The target is an AP2 domain-containing protein from an unclassified Sarcina.

Target sequence: MTAKELQKYFKDHLVPSRLYNMKGGHHKNRICLGWDKNRQEWEVYYSEGKAKIGLMQFDNESEACQRMKEEVSTVMELIYGLKIVS

Starting binder sequence: QKYSASGAIYFIYYFLKDMIEEEIKKNPKNKKELKKLLKDAAKEMQAKIAALEFALSSSSSSSSEREIIERKAWRPFRRAARKYIRALRKIIRQ

Co-folded model of the target and the binder:
């Protein structure tokens, strides 16, 4: 699974765009997928300004995207009561 | 890279925190009740996160043991989160 495919998956399932970001960086309050150039790793985290909360690191894009999908799906189910089926 | 607690446990708390903080800004009529809700949610949910972190830091390096610890923490955490989400929705409706 690539980041482009994952973004399409979120759009197709009407995941609110404010819940996530596919380009990493620092955001007010979003679940982020990012690439760390210095460590050559993919990252999944919750961004709270400059803080990266619950940071998870992956050697490849597919693992990071799968984890990002699982995390966003869990938030959708619990916060919004909407189950996302793959 | 190695070892992180379940992201969902952190993410759900932080999303709930943000939702309550935004409601405090938008809903001055219920500001005191919302501030109490925020304080109560922070106390209970952060305690559950800390207990999870302690259990994980005390465990062996076995990935199956860590999965068991996370699964045991998830149900009480989810129950707490649902309680505070429902309480928030009730305040918004009044």

All structures and binding outcomes here are a computer model's predictions, not measurements.

Trial 1 combines the binder mutations Tyr10→Lys and Phe15→Pro, and predicted affinity turns out far lower. Both sit in helix 1, where Tyr10 rests on target Ile53 and Phe15 on target Leu19, Ile31, Tyr46 and Val75. The variant has no reliable placement. Two aromatic rings are gone and proline tends to break helices, but the effects cannot be separated.

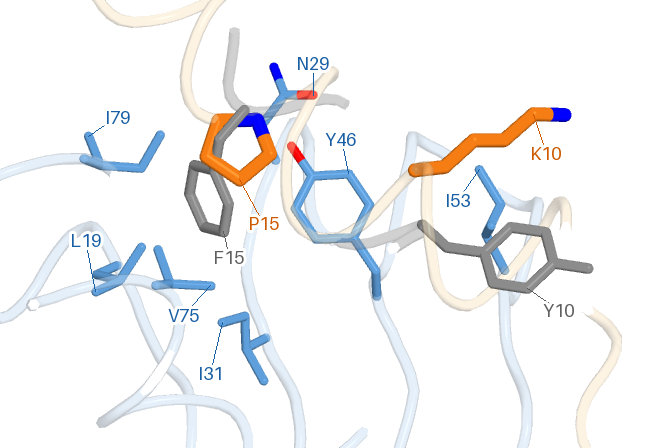
Binder Tyr10→Lys and Phe15→Pro with target Leu19, Ile31, Tyr46 and Ile53; old side chains are gray, new ones orange and target residues blue. The close-ups each come from a single predicted structure, whose polar contacts are dashed; only those that persist from model to model count as bonds in the text.

Trial 2 makes Phe11→Ile, and modelled binding moves downward relative to the parent sequence. Phe11, in helix 1, lies against target Ile31, Tyr45, Tyr46, Met56 and Glu71. With isoleucine the model cannot settle on a pose, suggesting that a shorter, branched hydrophobe does not replace the flat ring.

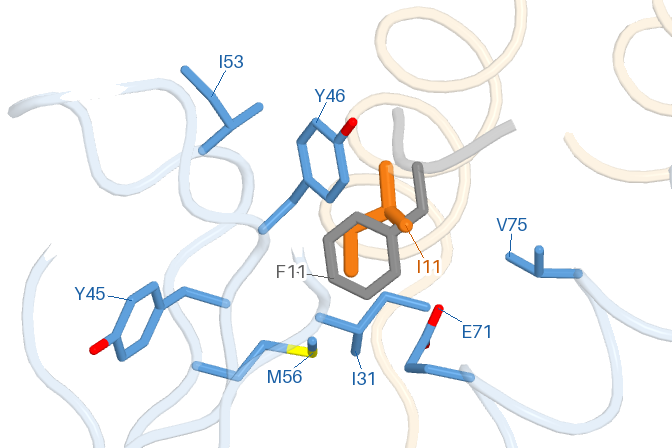
Binder Phe11→Ile with target Ile31, Tyr45, Tyr46 and Met56.

Trial 3, Phe11→Lys, is predicted to be unfavorable for binding. Lysine could in principle pair with target Glu71, but no dependable pose emerges. A flexible, charged chain probably suits this largely nonpolar pocket poorly.

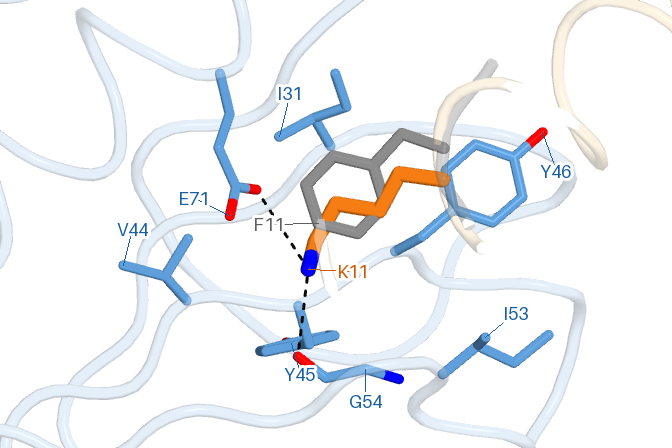
Binder Phe11→Lys with target Ile31, Tyr46 and Glu71.

In trial 4, predicted affinity following Gln1→Thr and Ile12→Met turns out lower. Gln1, in the N-terminal loop, only grazes target Gln57, while Ile12 in helix 1 leans on target Leu78. Ile12 is the likelier source of the loss, though the paired mutations and an uncertain pose leave that open.

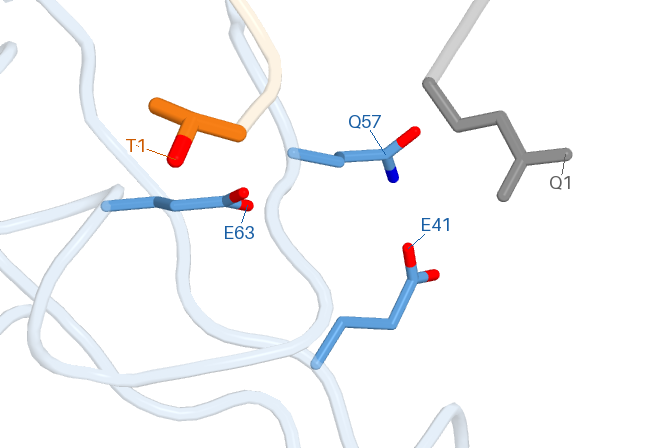
Binder Gln1→Thr, overlaid on the parent's pose, with target Glu41, Gln57 and Glu63.

Trial 5 makes Ala81→Val, and modelled binding moves neither up nor down to speak of. In helix 3, alanine skims target Leu78, and valine skims both Leu78 and Ile79. The extra carbons apparently fit without packing closely. The parent sequence stays.

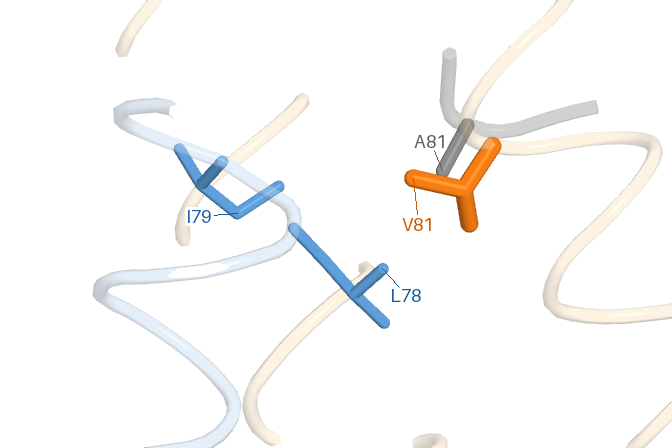
Binder Ala81→Val with target Leu78 and Ile79.

Trial 6, Phe11→Glu with Glu22→Leu, is computed to be unfavorable for binding, and the pose is unresolved. Glu22 in helix 1 has no lasting target contact to lose. Suspicion falls on position 11, where an acid replaces the ring in a hydrophobic pocket bordered by target Glu71.

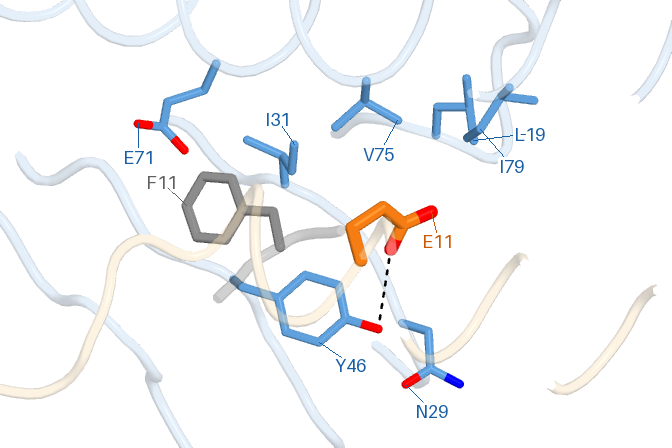
Binder Phe11→Glu with target Ile31, Tyr46, Glu71 and Val75.

In trial 7, predicted affinity following Tyr14→Phe and Phe15→Tyr turns out essentially unchanged. Position 14, in helix 1, keeps target Tyr46 and Ile53 but loses Glu48. Tyr15 trades the old ring's contacts for target Ile79, which binder Met19 gives up, and binder Tyr10 picks up target Tyr46. Gains and losses may cancel, and neither mutation is kept.

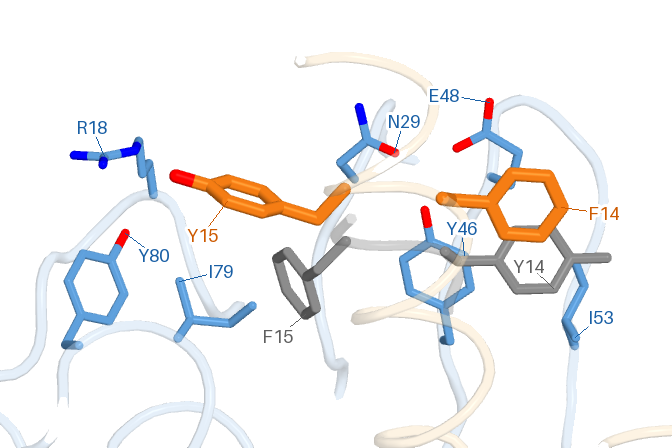
Binder Tyr14→Phe and Phe15→Tyr with target Tyr46, Glu48, Ile53 and Ile79.

Trial 8 makes Ala81→His, and modelled binding moves downward, with no trustworthy pose. Since valine is tolerated here, histidine may be too bulky or too polar for the space beside target Leu78.

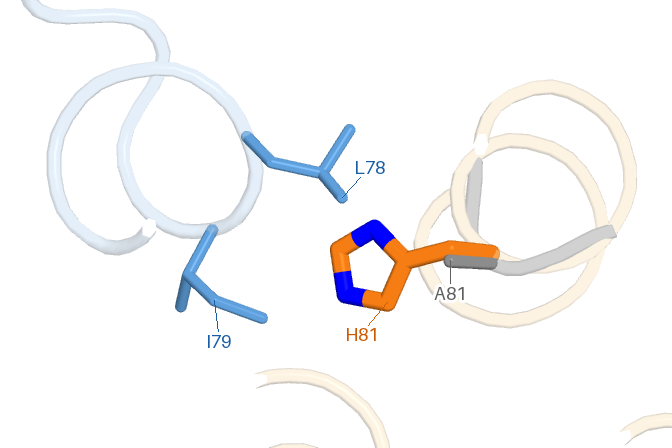
Binder Ala81→His, overlaid on the parent's pose, with target Leu78 and Ile79.

Trial 9, Phe11→Ile with Tyr14→Gly, is predicted to be unfavorable for binding. Glycine removes the ring covering target Tyr46, Glu48 and Ile53 and may loosen the helix. The model finds no firm placement, but Ile11 does that alone, so the cost of glycine is unknown.

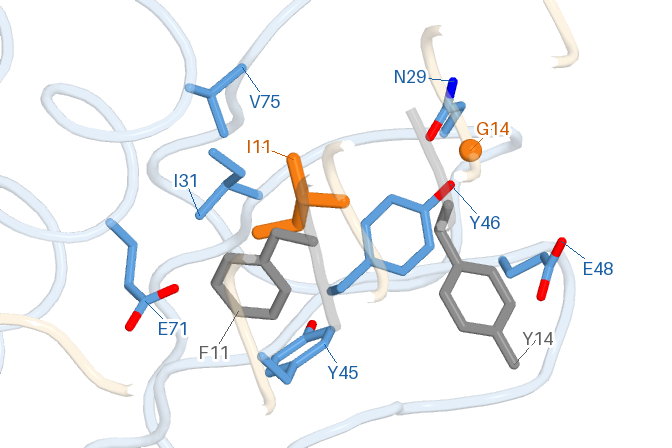
Binder Phe11→Ile and Tyr14→Gly with target Ile31, Tyr46 and Glu48.

In trial 10, predicted affinity following Gly7→Arg and Ala8→Tyr turns out lower. Early in helix 1, Gly7 brushes target Met56, Arg67 and Glu71, and the Ala8 backbone hydrogen-bonds to Glu71. The variant's pose is uncertain. Two large side chains plausibly crowd a spot where the helix runs close to the target.

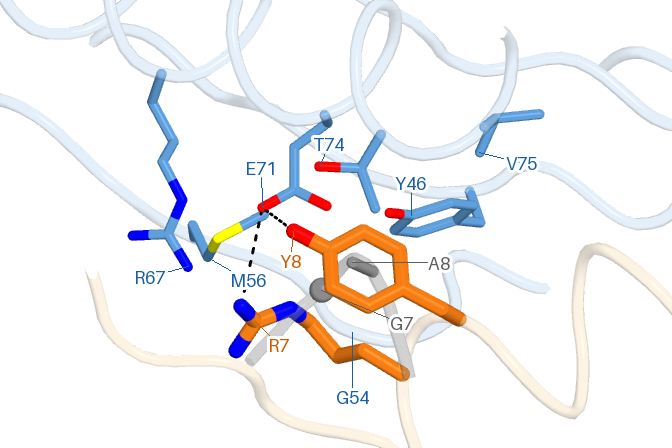
Binder Gly7→Arg and Ala8→Tyr with target Met56, Arg67 and Glu71.

Trial 11 makes Ile12→Tyr and Arg89→Ala, and modelled binding moves sharply downward. Tyrosine may be too large for Ile12's place against target Leu78, and alanine cannot make the hydrogen bond from Arg89, in helix 3, to the backbone of target Ile79. No convincing pose forms, and either mutation could be responsible.

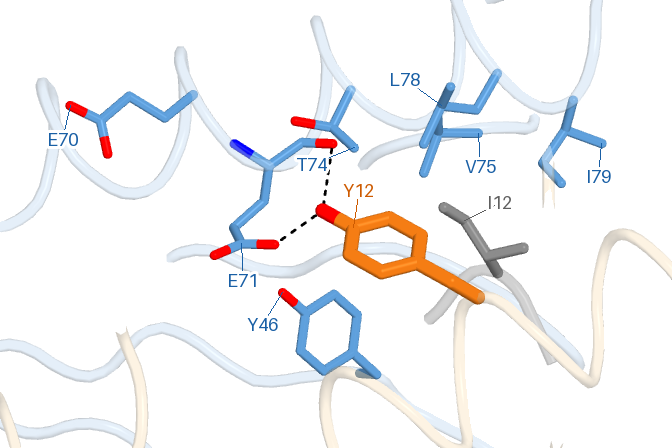
Binder Ile12→Tyr with target Thr74, Val75, Leu78 and Ile79.

Trial 12, Phe15→Tyr with Arg89→Leu, is computed to be unfavorable for binding, and the binder's placement is unclear. Tyr15 is tolerated in trial 7, which points tentatively to the lost Arg89 hydrogen bond, although Phe14 may have compensated there.

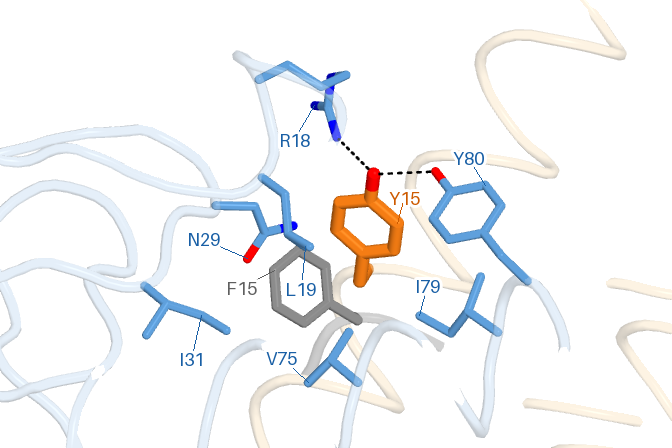
Binder Phe15→Tyr with target Leu19, Ile31, Val75 and Ile79.

In trial 13, predicted affinity following Ile85→Val turns out higher. This helix 3 residue lets go of target Leu78 and keeps Ile79. Binder Phe11 gains target Val44, while the Arg89 hydrogen bond drops out, so that bond is not indispensable. The smaller side chain may let the binder seat differently, but the contacts do not clearly explain the gain. Val85 enters the parent sequence.

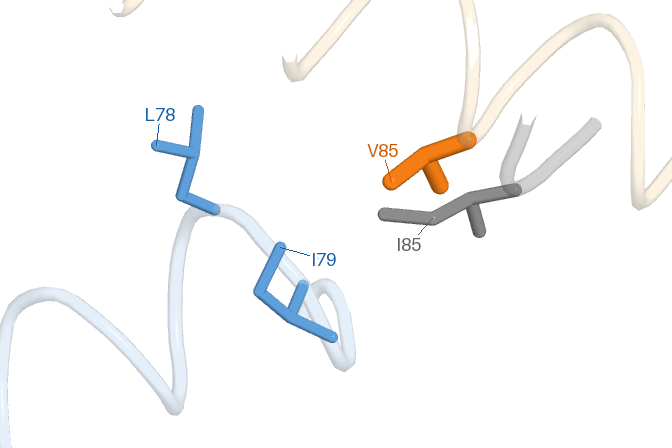
Binder Ile85→Val with target Leu78 and Ile79.

Trial 14 makes Tyr3→Asn and Phe15→Tyr, and modelled binding moves downward. Loop position 3 has no persistent contact before or after. Tyr15 hydrogen-bonds to target Tyr80 and meets Arg18, but loses Ile31, Tyr46 and Val75. The binder shifts, and its Phe11 exchanges target Val44 and Tyr45 for Leu19, Asn29 and Val75. The longer ring at 15 perhaps makes its hydrogen bond at the expense of packing.

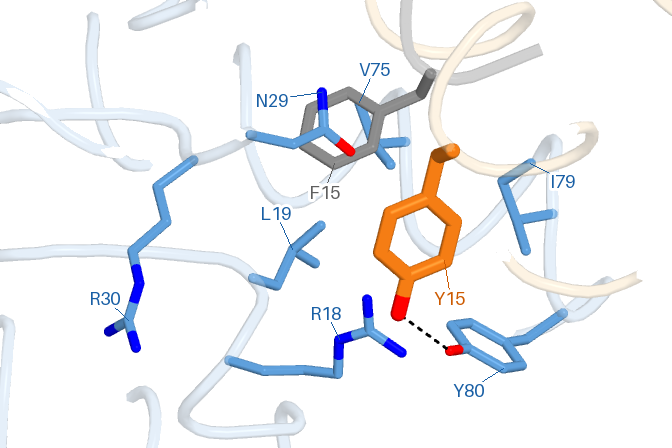
Binder Phe15→Tyr with target Arg18, Leu19, Val75 and Tyr80.

Trial 15, Phe11→Ile on the Val85 background, is predicted to be unfavorable for binding. Isoleucine holds target Ile31 and Tyr46 but loses Val44, Tyr45, Gly54, Met56 and Glu71. Binder Tyr10 and Asp18 also lose packing, and a new salt bridge from binder Arg78 to target Glu77 evidently does not compensate. The pocket seems to need the ring's reach.

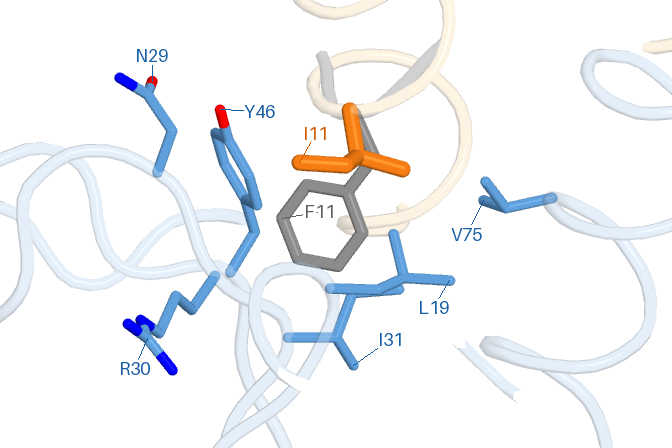
Binder Phe11→Ile, with the old binder overlaid on the new pose, beside target Leu19, Ile31, Tyr46 and Val75.

In trial 16, predicted affinity following Ala8→Ser turns out higher. In the current parent, alanine only just reaches target Glu71. Serine hydrogen-bonds to it, and binder Tyr3 gains packing on target Met56. A small hydroxyl likely suits the carboxylate without crowding it. Ser8 is carried forward.

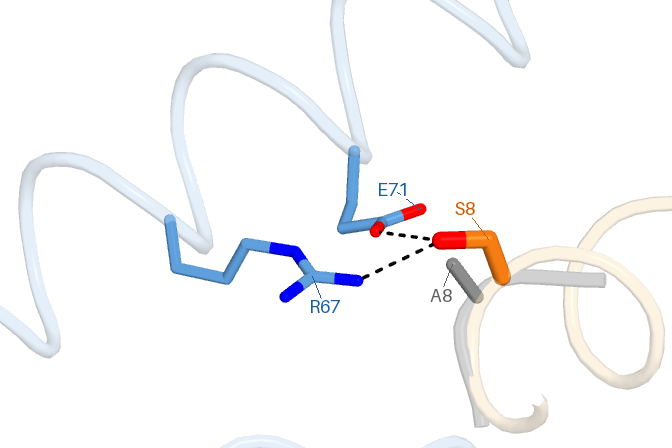
Binder Ala8→Ser with target Arg67 and Glu71.

Trial 17 makes Ser8→Glu and Tyr14→Phe, and modelled binding moves downward. Glu8 packs against target Thr74, which binder Trp74 loses, and replaces the hydrogen bond to target Glu71 with a like charge. Phe14 retains the tyrosine's contacts, so repulsion at position 8 is the likelier cause.

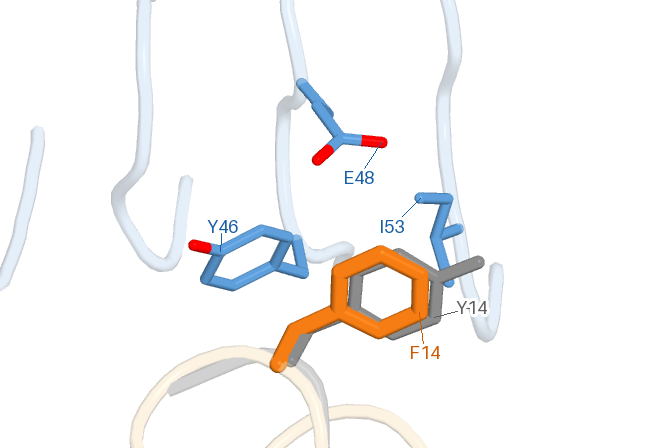
Binder Tyr14→Phe with target Tyr46, Glu48 and Ile53.

Trial 18, Asp18→Asn, is predicted to be roughly neutral for binding. Either side chain at this helix 1 position touches and hydrogen-bonds to target Asn29, so the charge appears dispensable. Binder Tyr3 slips off target Met56, and the parent sequence stands.

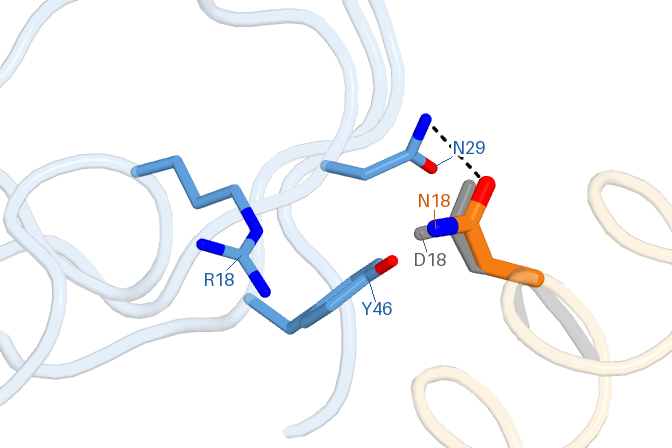
Binder Asp18→Asn with target Arg18, Asn29 and Tyr46.

In trial 19, predicted affinity following Phe15→His and Asp18→His turns out far higher. His15 gives up target Arg30 and Ile31, keeps Leu19, Tyr46, Val75 and Ile79, and hydrogen-bonds to both Tyr46 and Tyr80. Unlike tyrosine, the compact ring seems able to add polar contacts while preserving most of the packing. His18 maintains the contact and hydrogen bond with target Asn29. The new bonds point to position 15, but neither mutation is tested alone. Both are kept.

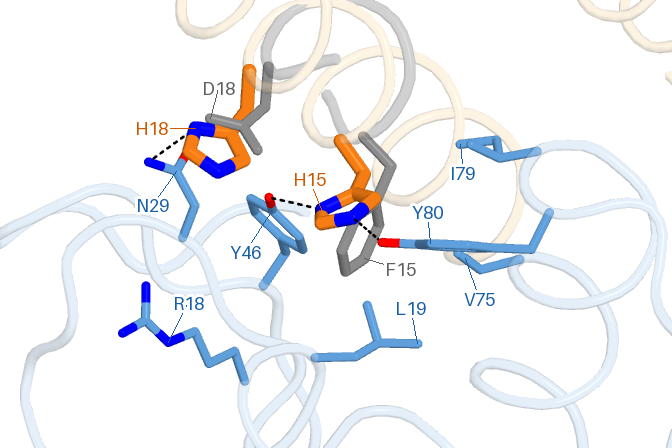
Binder Phe15→His and Asp18→His with target Leu19, Asn29, Tyr46 and Tyr80.

The best design carries Ala8→Ser, Phe15→His, Asp18→His and Ile85→Val. It has a confidently modelled interface and is predicted to bind far better than the start.

Final binder sequence: QKYSASGSIYFIYYHLKHMIEEEIKKNPKNKKELKKLLKDAAKEMQAKIAALEFALSSSSSSSSEREIIERKAWRPFRRAARKYVRALRKIIRQ

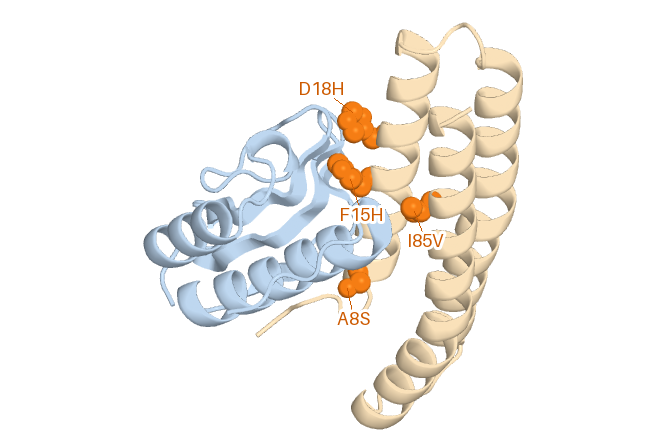
The final complex, with the target pale blue, the binder pale orange and side chains that differ from the start as orange spheres.

The predictions favor a binder whose helix 1 anchors Phe11 among target Ile31, Val44, Tyr45, Tyr46 and Met56. Around it, they favor a small hydrogen-bond donor at 8 for target Glu71, and at 15 a compact polar ring linking target Tyr46 and Tyr80, seen here with His18. Position 18 accepts several hydrogen-bonding partners for target Asn29. The best design also keeps aromatic rings at 10 and 14 over target Ile53, and a salt bridge from Lys17 to target Glu48.

The target's hydrophobic Leu78 and Ile79 are covered by binder Ile12, Met19 and helix 3, where the model prefers valine to isoleucine at 85 and alanine or valine to histidine at 81. In the final pose, binder Arg82 pairs with target Glu77 and Arg89 again bonds to the backbone of target Ile79. The predictions argue against branched aliphatic or charged residues at 11 and, less firmly because the mutations come in pairs, against bulk at 7, 8 and 12, an acid facing target Glu71, and proline or glycine in place of the helix 1 rings.